The target is an acetyltransferase (GNAT) family protein from Actinomycetes.

Target sequence: MQDEVREAAGIWARAKAHRDQSPEDTVEQTTPGILRRLSLEGAELFLARQDGRAVGFALVAPRPQTLEVFYLAVDPEAWGSGVGTRLLREVDEHARTIGRDTLELWVIADNDRAIGVYERAGWVATDEVQVDAGRLERRFLRHLR

Starting antibody Fv, with the heavy and light chains each numbered sequentially: VH: QVQLQESGPGLVKPSETLSLTCTVSGFNINKHFLHWVRQAPGKGLEWLGVIFGDIFIAYNTPFTSRLTISVDTSKNQFSLKLSSVTAADTAVYYCARAFMDYLDHWGQGTLVTVSS VL: EIVLTQSPDFQSVTPKEKVTITCRASQSNDSDAHWYQQKPDQSPKLLIKHTSTLESGIPSRFSGSGSGTDFTLTINSLEAEDAATYYCQQDEDAPLTFGQGTKLEIK

The two are predicted to dock like this:
Amino acid sequence: MQDEVREAAGIWARAKAHRDQSPEDTVEQTTPGILRRLSLEGAELFLARQDGRAVGFALVAPRPQTLEVFYLAVDPEAWGSGVGTRLLREVDEHARTIGRDTLELWVIADNDRAIGVYERAGWVATDEVQVDAGRLERRFLRHLR
Amino acid sequence: QVQLQESGPGLVKPSETLSLTCTVSGFNINKHFLHWVRQAPGKGLEWLGVIFGDIFIAYNTPFTSRLTISVDTSKNQFSLKLSSVTAADTAVYYCARAFMDYLDHWGQGTLVTVSS
Amino acid sequence: EIVLTQSPDFQSVTPKEKVTITCRASQSNDSDAHWYQQKPDQSPKLLIKHTSTLESGIPSRFSGSGSGTDFTLTINSLEAEDAATYYCQQDEDAPLTFGQGTKLEIK
Repeated sequence: MQDEVREAAGIWARAKAHRDQSPEDTVEQTTPGILRRLSLEGAELFLARQDGRAVGFALVAPRPQTLEVFYLAVDPEAWGSGVGTRLLREVDEHARTIGRDTLELWVIADNDRAIGVYERAGWVATDEVQVDAGRLERRFLRHLR
Repeated sequence: QVQLQESGPGLVKPSETLSLTCTVSGFNINKHFLHWVRQAPGKGLEWLGVIFGDIFIAYNTPFTSRLTISVDTSKNQFSLKLSSVTAADTAVYYCARAFMDYLDHWGQGTLVTVSS
Repeated sequence: EIVLTQSPDFQSVTPKEKVTITCRASQSNDSDAHWYQQKPDQSPKLLIKHTSTLESGIPSRFSGSGSGTDFTLTINSLEAEDAATYYCQQDEDAPLTFGQGTKLEIK
């Protein structure tokens, strides 16, 4: 959906700029990365709205044994309002629907702030690492009940 | 399986519009980046542009005033139109599909000659 | 706007030699490099994706490495069928950039 992709691109641009304390990228600059992931087999985009305005999104696609989360982002203006929890609940339900009992994501291995956020949200670090474009990433898992 | 096939006239007169069509099968045409790339005789690959459904289009800078790329979902086709051609536009034209950030499937290519 | 410069432009090679082709980006954009092989009168074919991952069906004599701005394609024991032109490629958020190509010929 054209409008949903643009909304997700805007949320990512604002969240990334806030995280990095840097100038906000344009929607055009962030759209291609989202579209690359949407082209994956079985990819799904989830939007969360408040008062008709998109304030968060998740973008996922199935792996052989898991559901991989490529984006899970909330507009900084909506932090602390339960949007992230609501998105994760939708992702958990989708995983169950497609027969996956485990979520995965990859995080830059020395990003202690993000790791802390994921661990508080029930993600568990593994020993698995990879190098992607020269950056070391660590695999995290979230097991569903 | 994934296939792409170029079609169109092999000869175009100078100053006219070069028009090519790529017919695709084996995937959803609106869920992938789709590219046009050309190769002049004896030369390297030159990227022309990309389309992703009705969401995203980008053209290589030298071509922005002459190039149009479009998708026809009902026919499983995407097209290239290059206006005001000259002999410098003589090339083999390829369509290709991207997976992530690389081109995993290419058409066979079609030679277009610009000549009087 | 990134320019990819390959080296060498051309090399005449003997079977069983080790061949190294380099690709240098004019600036880093945190992208992988991808490699294509093009034989005469054929379409390009993907050889290596994500800098070092061989595409299915590609012989193990091909390998890739690199990071940042410097990427390398290696053919460890050249065979006659490897005579072709090789291109590196990066993606700048959907716009693609190709190197100028490296042509290998058999002596």

Every structure and every effect on binding described here comes from computation, not from experiment.

## Variant 1: heavy F52N

Put simply, heavy F52N is predicted to make the antibody stick to the target far less tightly. In the parent sequence, this CDR-H2 phenylalanine rests against target L35, while the asparagine variant cannot be placed reliably on the target. A small polar amide is probably a poor substitute for a ring that covers a leucine. The swap is dropped.

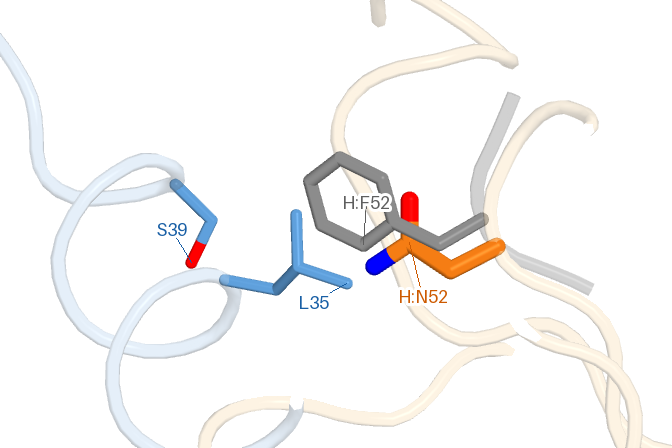
Heavy F52N is shown with target L35 and S39, with the old side chain in gray, the new one in orange and target residues in blue. Each close-up shows one of several predicted models, with close polar atoms joined by dashes; a bond that most other predictions lack is treated as absent in the text.

## Variant 2: heavy H32Y

As a result of heavy H32Y, predicted affinity decreases sharply. The histidine, in CDR-H1, only grazes target S39. With tyrosine, no dependable bound arrangement emerges, so there are no new contacts to inspect. The longer, hydroxyl-tipped ring may not fit here, and the parent sequence stays unchanged.

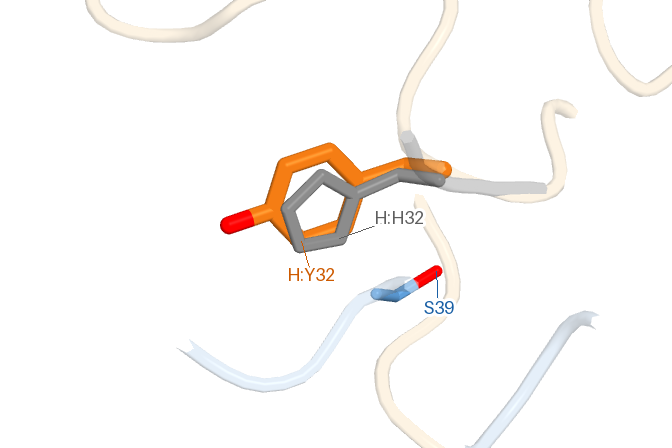
Heavy H32Y is shown beside target S39.

## Variant 3: heavy F33L

The heavy F33L mutant is expected to bind less avidly than the parent sequence. This CDR-H1 ring lies across P32, L35 and R36 on a target helix, whereas leucine reaches only R36. Heavy F56 picks up target T31, but heavy I55 leaves target L35, heavy M100 leaves target R36, and the backbone hydrogen bond between heavy D54 and target Q2 disappears. The broad ring appears to help seat neighboring loops as well, and it is retained.

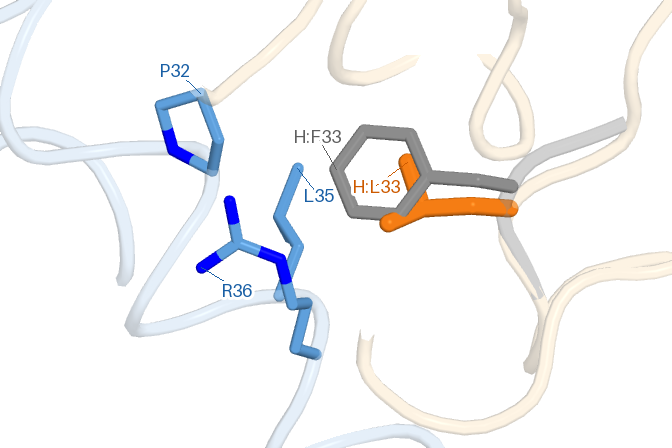
Heavy F33L is shown with target P32, L35 and R36.

## Variant 4: light A94L

With light A94L, predicted affinity stays about level with that of the parent sequence. The CDR-L3 alanine touches target P32, but leucine finds no lasting partner. The salt bridge from light D91 to target R36 is also lost, while heavy F56 gains contact with target T31. These changes may offset one another, although the contacts do not establish that. The swap is not carried forward.

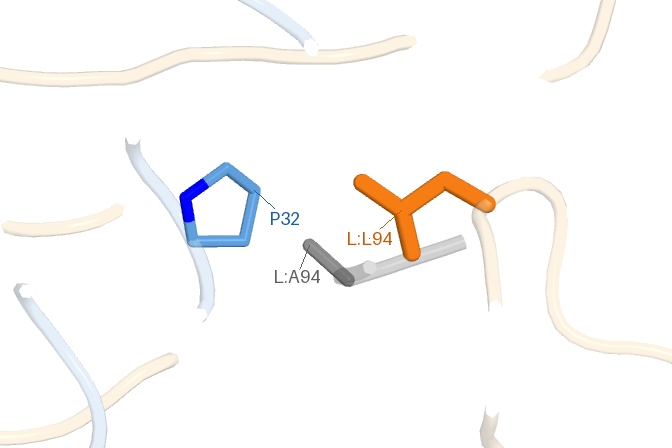
Light A94L is shown near target P32, with the old binder superimposed on the new pose.

## Variant 5: heavy F33W

Heavy F33W yields a much looser predicted binder. The phenylalanine's fit against target P32, L35 and R36 gives way to a complex too uncertain to interpret. Tryptophan is aromatic too, so its extra bulk is a plausible cause. Together with the leucine result, this suggests a site matched to the size and shape of a phenyl ring. The parent sequence stands.

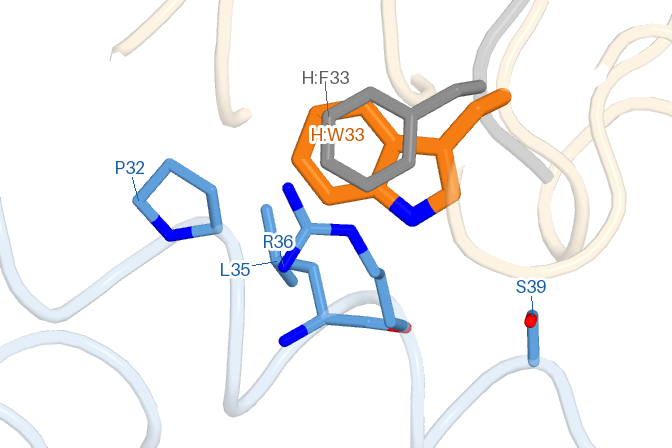
Heavy F33W is overlaid on the earlier design's pose, with target P32, L35, R36 and S39.

## Variant 6: heavy F52I

The heavy F52I swap seems to hurt predicted binding badly. As with asparagine, replacing the ring that meets target L35 leaves no trustworthy model of the complex. Isoleucine is hydrophobic, so nonpolar character alone is apparently insufficient, and the flat face or reach of phenylalanine may be what matters. Heavy F52 stays.

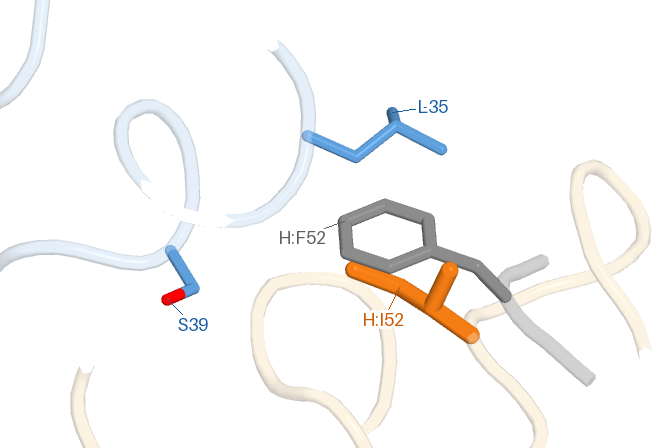
Heavy F52I is shown with target L35 and S39.

## Variant 7: light D93Y

Light D93Y is predicted to make the antibody stick more tightly. Both the old and the new CDR-L3 side chains lie against target P32, and neighboring light A94 loses its contact with that proline. Tyrosine may offer the proline a better surface, or the benefit may come from removing a negative charge near target E28. This variant alone cannot separate the two explanations. It becomes the parent sequence.

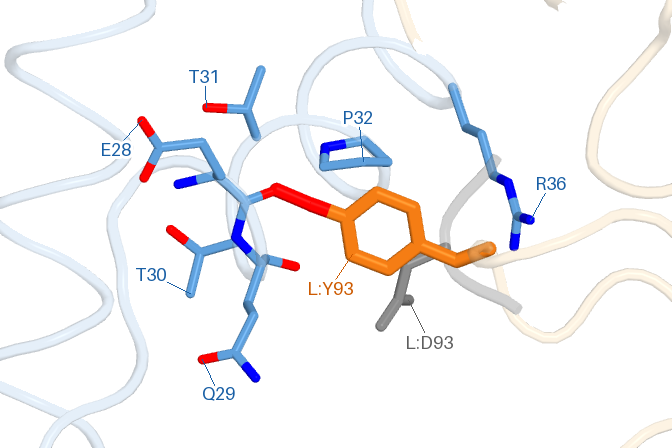
Light D93Y is shown with target E28, Q29, T30, T31, P32 and R36.

## Variant 8: light Y93G

After light Y93G, computed affinity roughly holds. Tyrosine sits against target P32, whereas glycine only brushes P32 and R36. Since the whole side chain can go at little cost, the earlier gain probably owes more to removing aspartate than to adding a ring. The parent sequence keeps light Y93.

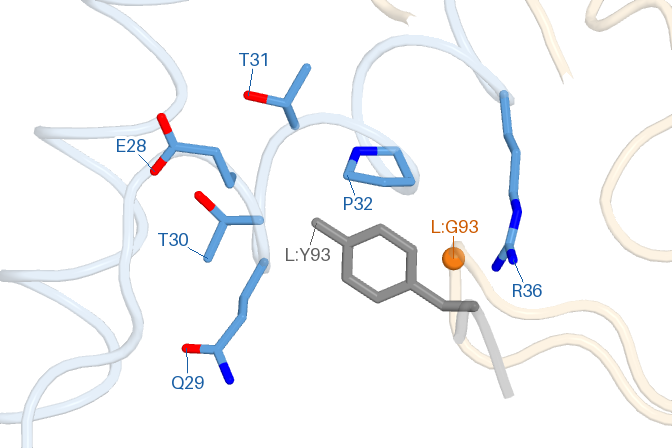
Light Y93G is shown with target E28, Q29, T30, T31, P32 and R36.

## Variant 9: heavy D101Q

The heavy D101Q mutant is expected to bind far less avidly than the parent sequence. The CDR-H3 aspartate makes only marginal contact with target R36. Glutamine lies more fully against that arginine, while heavy M100 loses its contact there. The negative charge may complement the arginine even without a salt bridge, or aspartate may support the shape of the loop. The swap is dropped.

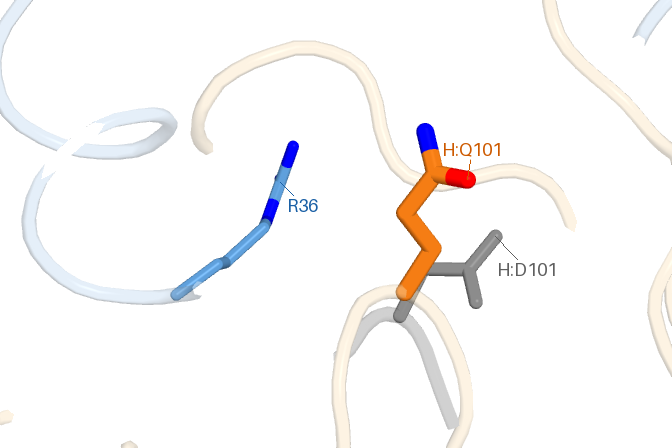
Heavy D101Q is shown beside target R36.

## Variant 10: heavy F33L

With heavy F33L, now alongside light Y93, predicted affinity is diminished relative to the parent sequence. Leucine keeps target L35 and R36 but gives up P32. Heavy D101 takes over from heavy M100 against target R36, and light D32 comes close to the similarly charged target D132. Reduced coverage of the helix, perhaps with some repulsion, could explain the decline. Heavy F33 is retained.

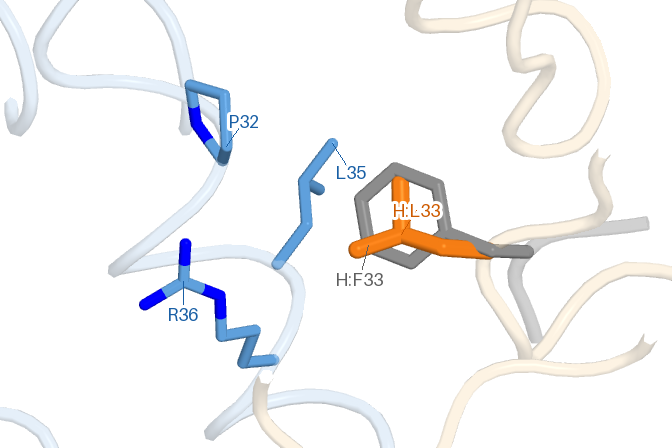
Heavy F33L is shown with target P32, L35 and R36.

## Variant 11: heavy H32F

Heavy H32F yields a tighter predicted binder. Where histidine only skims target S39, phenylalanine settles against it, and adjacent heavy K31 gains a backbone hydrogen bond to the same serine. A nonpolar ring appears to seat CDR-H1 better on this part of the helix. Tyrosine differs only by a hydroxyl, which points to that group as the problem in variant 2, although that swap was made without light Y93. Heavy F32 joins light Y93 in the parent sequence.

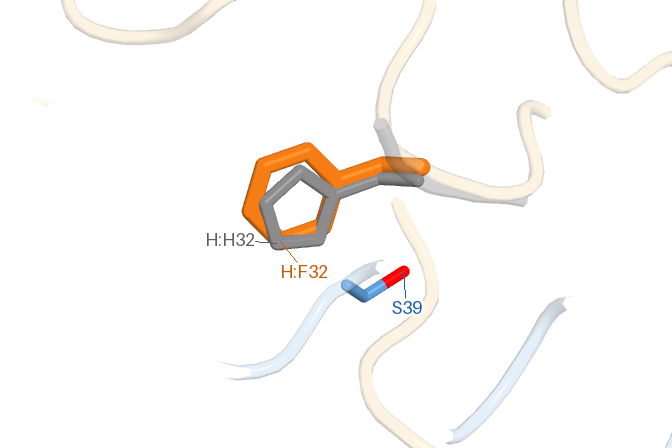
Heavy H32F is shown beside target S39.

## Variant 12: heavy F33L

The heavy F33L swap, now next to heavy F32, seems to hurt predicted binding severely. Leucine holds on to target L35 but loses P32 and R36. Heavy I55 also parts from target L35, heavy M100 from target R36, and light D30 from target A133. In each background tested, leucine loses the proline and heavy M100 loses the arginine, suggesting that gains elsewhere cannot replace this ring. The parent sequence is unchanged.

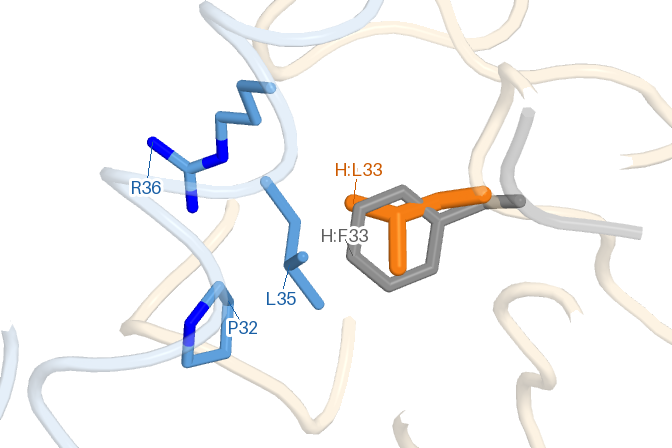
Heavy F33L is shown with target P32, L35 and R36.

## Variant 13: heavy D101Y

As a result of heavy D101Y, modelled affinity falls steeply. Aspartate sits at the fringe of target R36, and the tyrosine variant gives no credible bound structure. Both glutamine and tyrosine remove the charge and add bulk, so either change could be responsible. The aspartate stays.

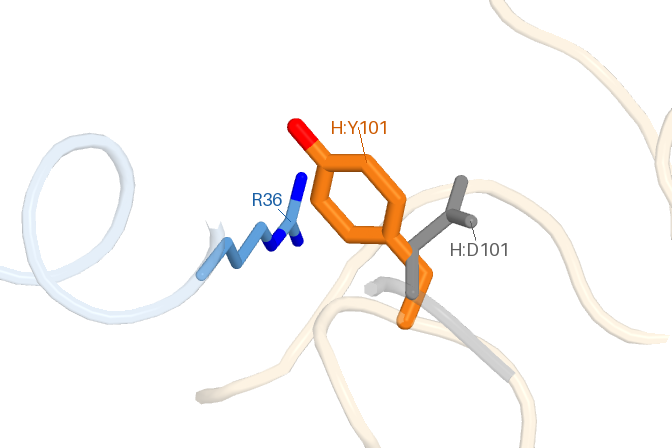
Heavy D101Y is overlaid on the earlier design's pose, beside target R36.

## Variant 14: light A94G

The light A94G mutant is expected to bind much as the parent sequence does. In this background alanine has no persistent contact with the target, and glycine only just reaches target P32. Light D30 loses target G134, and light D91 loses its backbone hydrogen bond to target R36, apparently at little cost. As with leucine, side-chain size seems to matter little here. The swap is not kept.

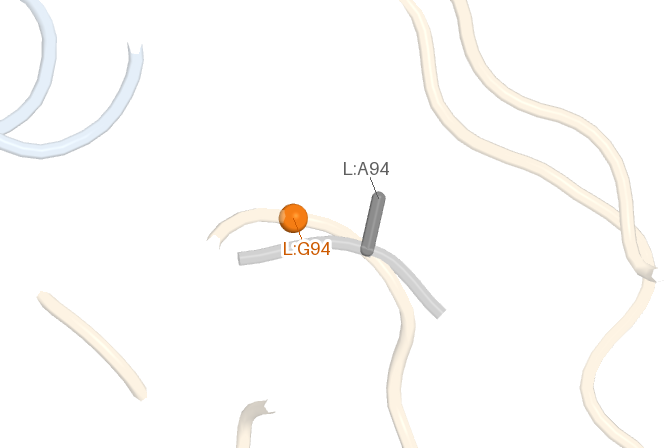
Light A94G is shown with no target residue close enough to draw.

## Variant 15: light E55D

With light E55D, predicted affinity is essentially retained. Neither acid at this CDR-L2 position engages the target consistently, which fits the small effect of shortening the side chain while keeping its charge. Elsewhere, light Y93 gains a hydrogen bond to target R36 and light D30 loses contact with target G134. The parent sequence keeps glutamate.

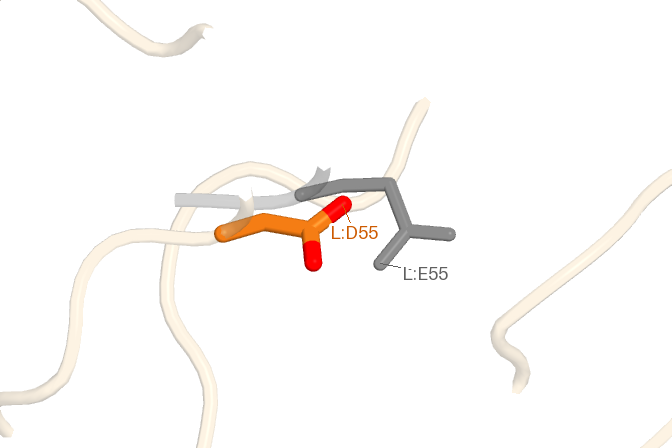
Light E55D is shown with no target residue near enough to include.

## Variant 16: light Y93D

Light Y93D yields a looser predicted binder. Tyrosine here lies against target P32 and R36, while the restored aspartate makes only glancing contact with target Q29, P32 and R36. Light A94 regains target P32, but light D91 loses its backbone hydrogen bond to target R36. This reversal supports the inference that aspartate suits the site poorly, with or without heavy F32. Light Y93 is retained.

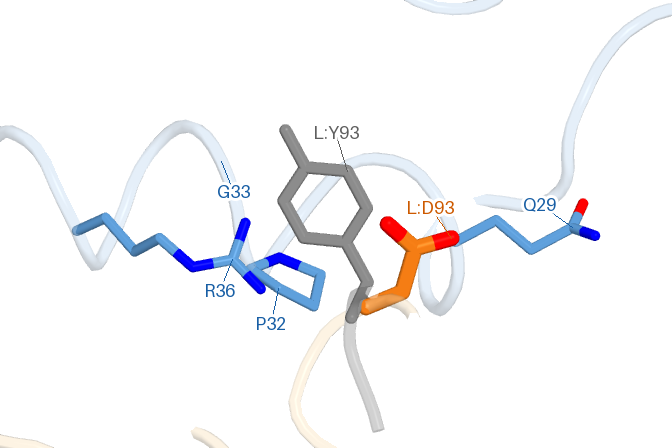
Light Y93D is shown with target Q29, P32, G33 and R36.

## Final design

The best design is variant 11, which carries heavy H32F + light D93Y. It is predicted to bind far better than the starting antibody, and its interface is modelled with moderate confidence.

Final sequence: VH: QVQLQESGPGLVKPSETLSLTCTVSGFNINKFFLHWVRQAPGKGLEWLGVIFGDIFIAYNTPFTSRLTISVDTSKNQFSLKLSSVTAADTAVYYCARAFMDYLDHWGQGTLVTVSS VL: EIVLTQSPDFQSVTPKEKVTITCRASQSNDSDAHWYQQKPDQSPKLLIKHTSTLESGIPSRFSGSGSGTDFTLTINSLEAEDAATYYCQQDEYAPLTFGQGTKLEIK

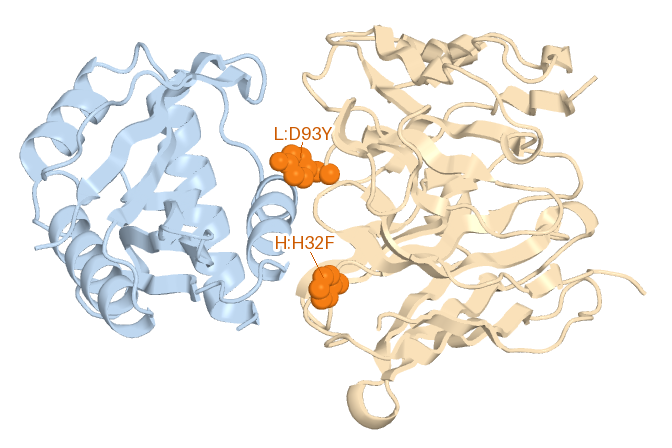
The whole final complex is shown with the target in pale blue, the binder in pale orange and the side chains that differ from the start as orange spheres.

## What the predictions favor

The predictions favor a largely hydrophobic surface over the helical stretch from target T31 to L40, with acidic residues near target R36. Heavy F33 spans target P32, L35 and R36, and heavy F52, I55 and F56 gather around L35. Heavy F99 meets target L40, heavy M100 meets R36 and R37, and light D91 forms a salt bridge with R36. Of these positions, only heavy 33 and 52 are tested by swaps, and both prefer phenylalanine to the alternatives tried.

Phenylalanine is also favored at heavy 32, against target S39, and the small acidic aspartate at heavy 101. Light 93 does better with an uncharged residue, with tyrosine and glycine performing similarly. Light 94 and light 55 tolerate the swaps tried but gain nothing from them.

For predicted affinity, the choices to avoid are leucine or tryptophan at heavy 33, asparagine or isoleucine at heavy 52, tyrosine at heavy 32, larger neutral residues at heavy 101, and aspartate at light 93.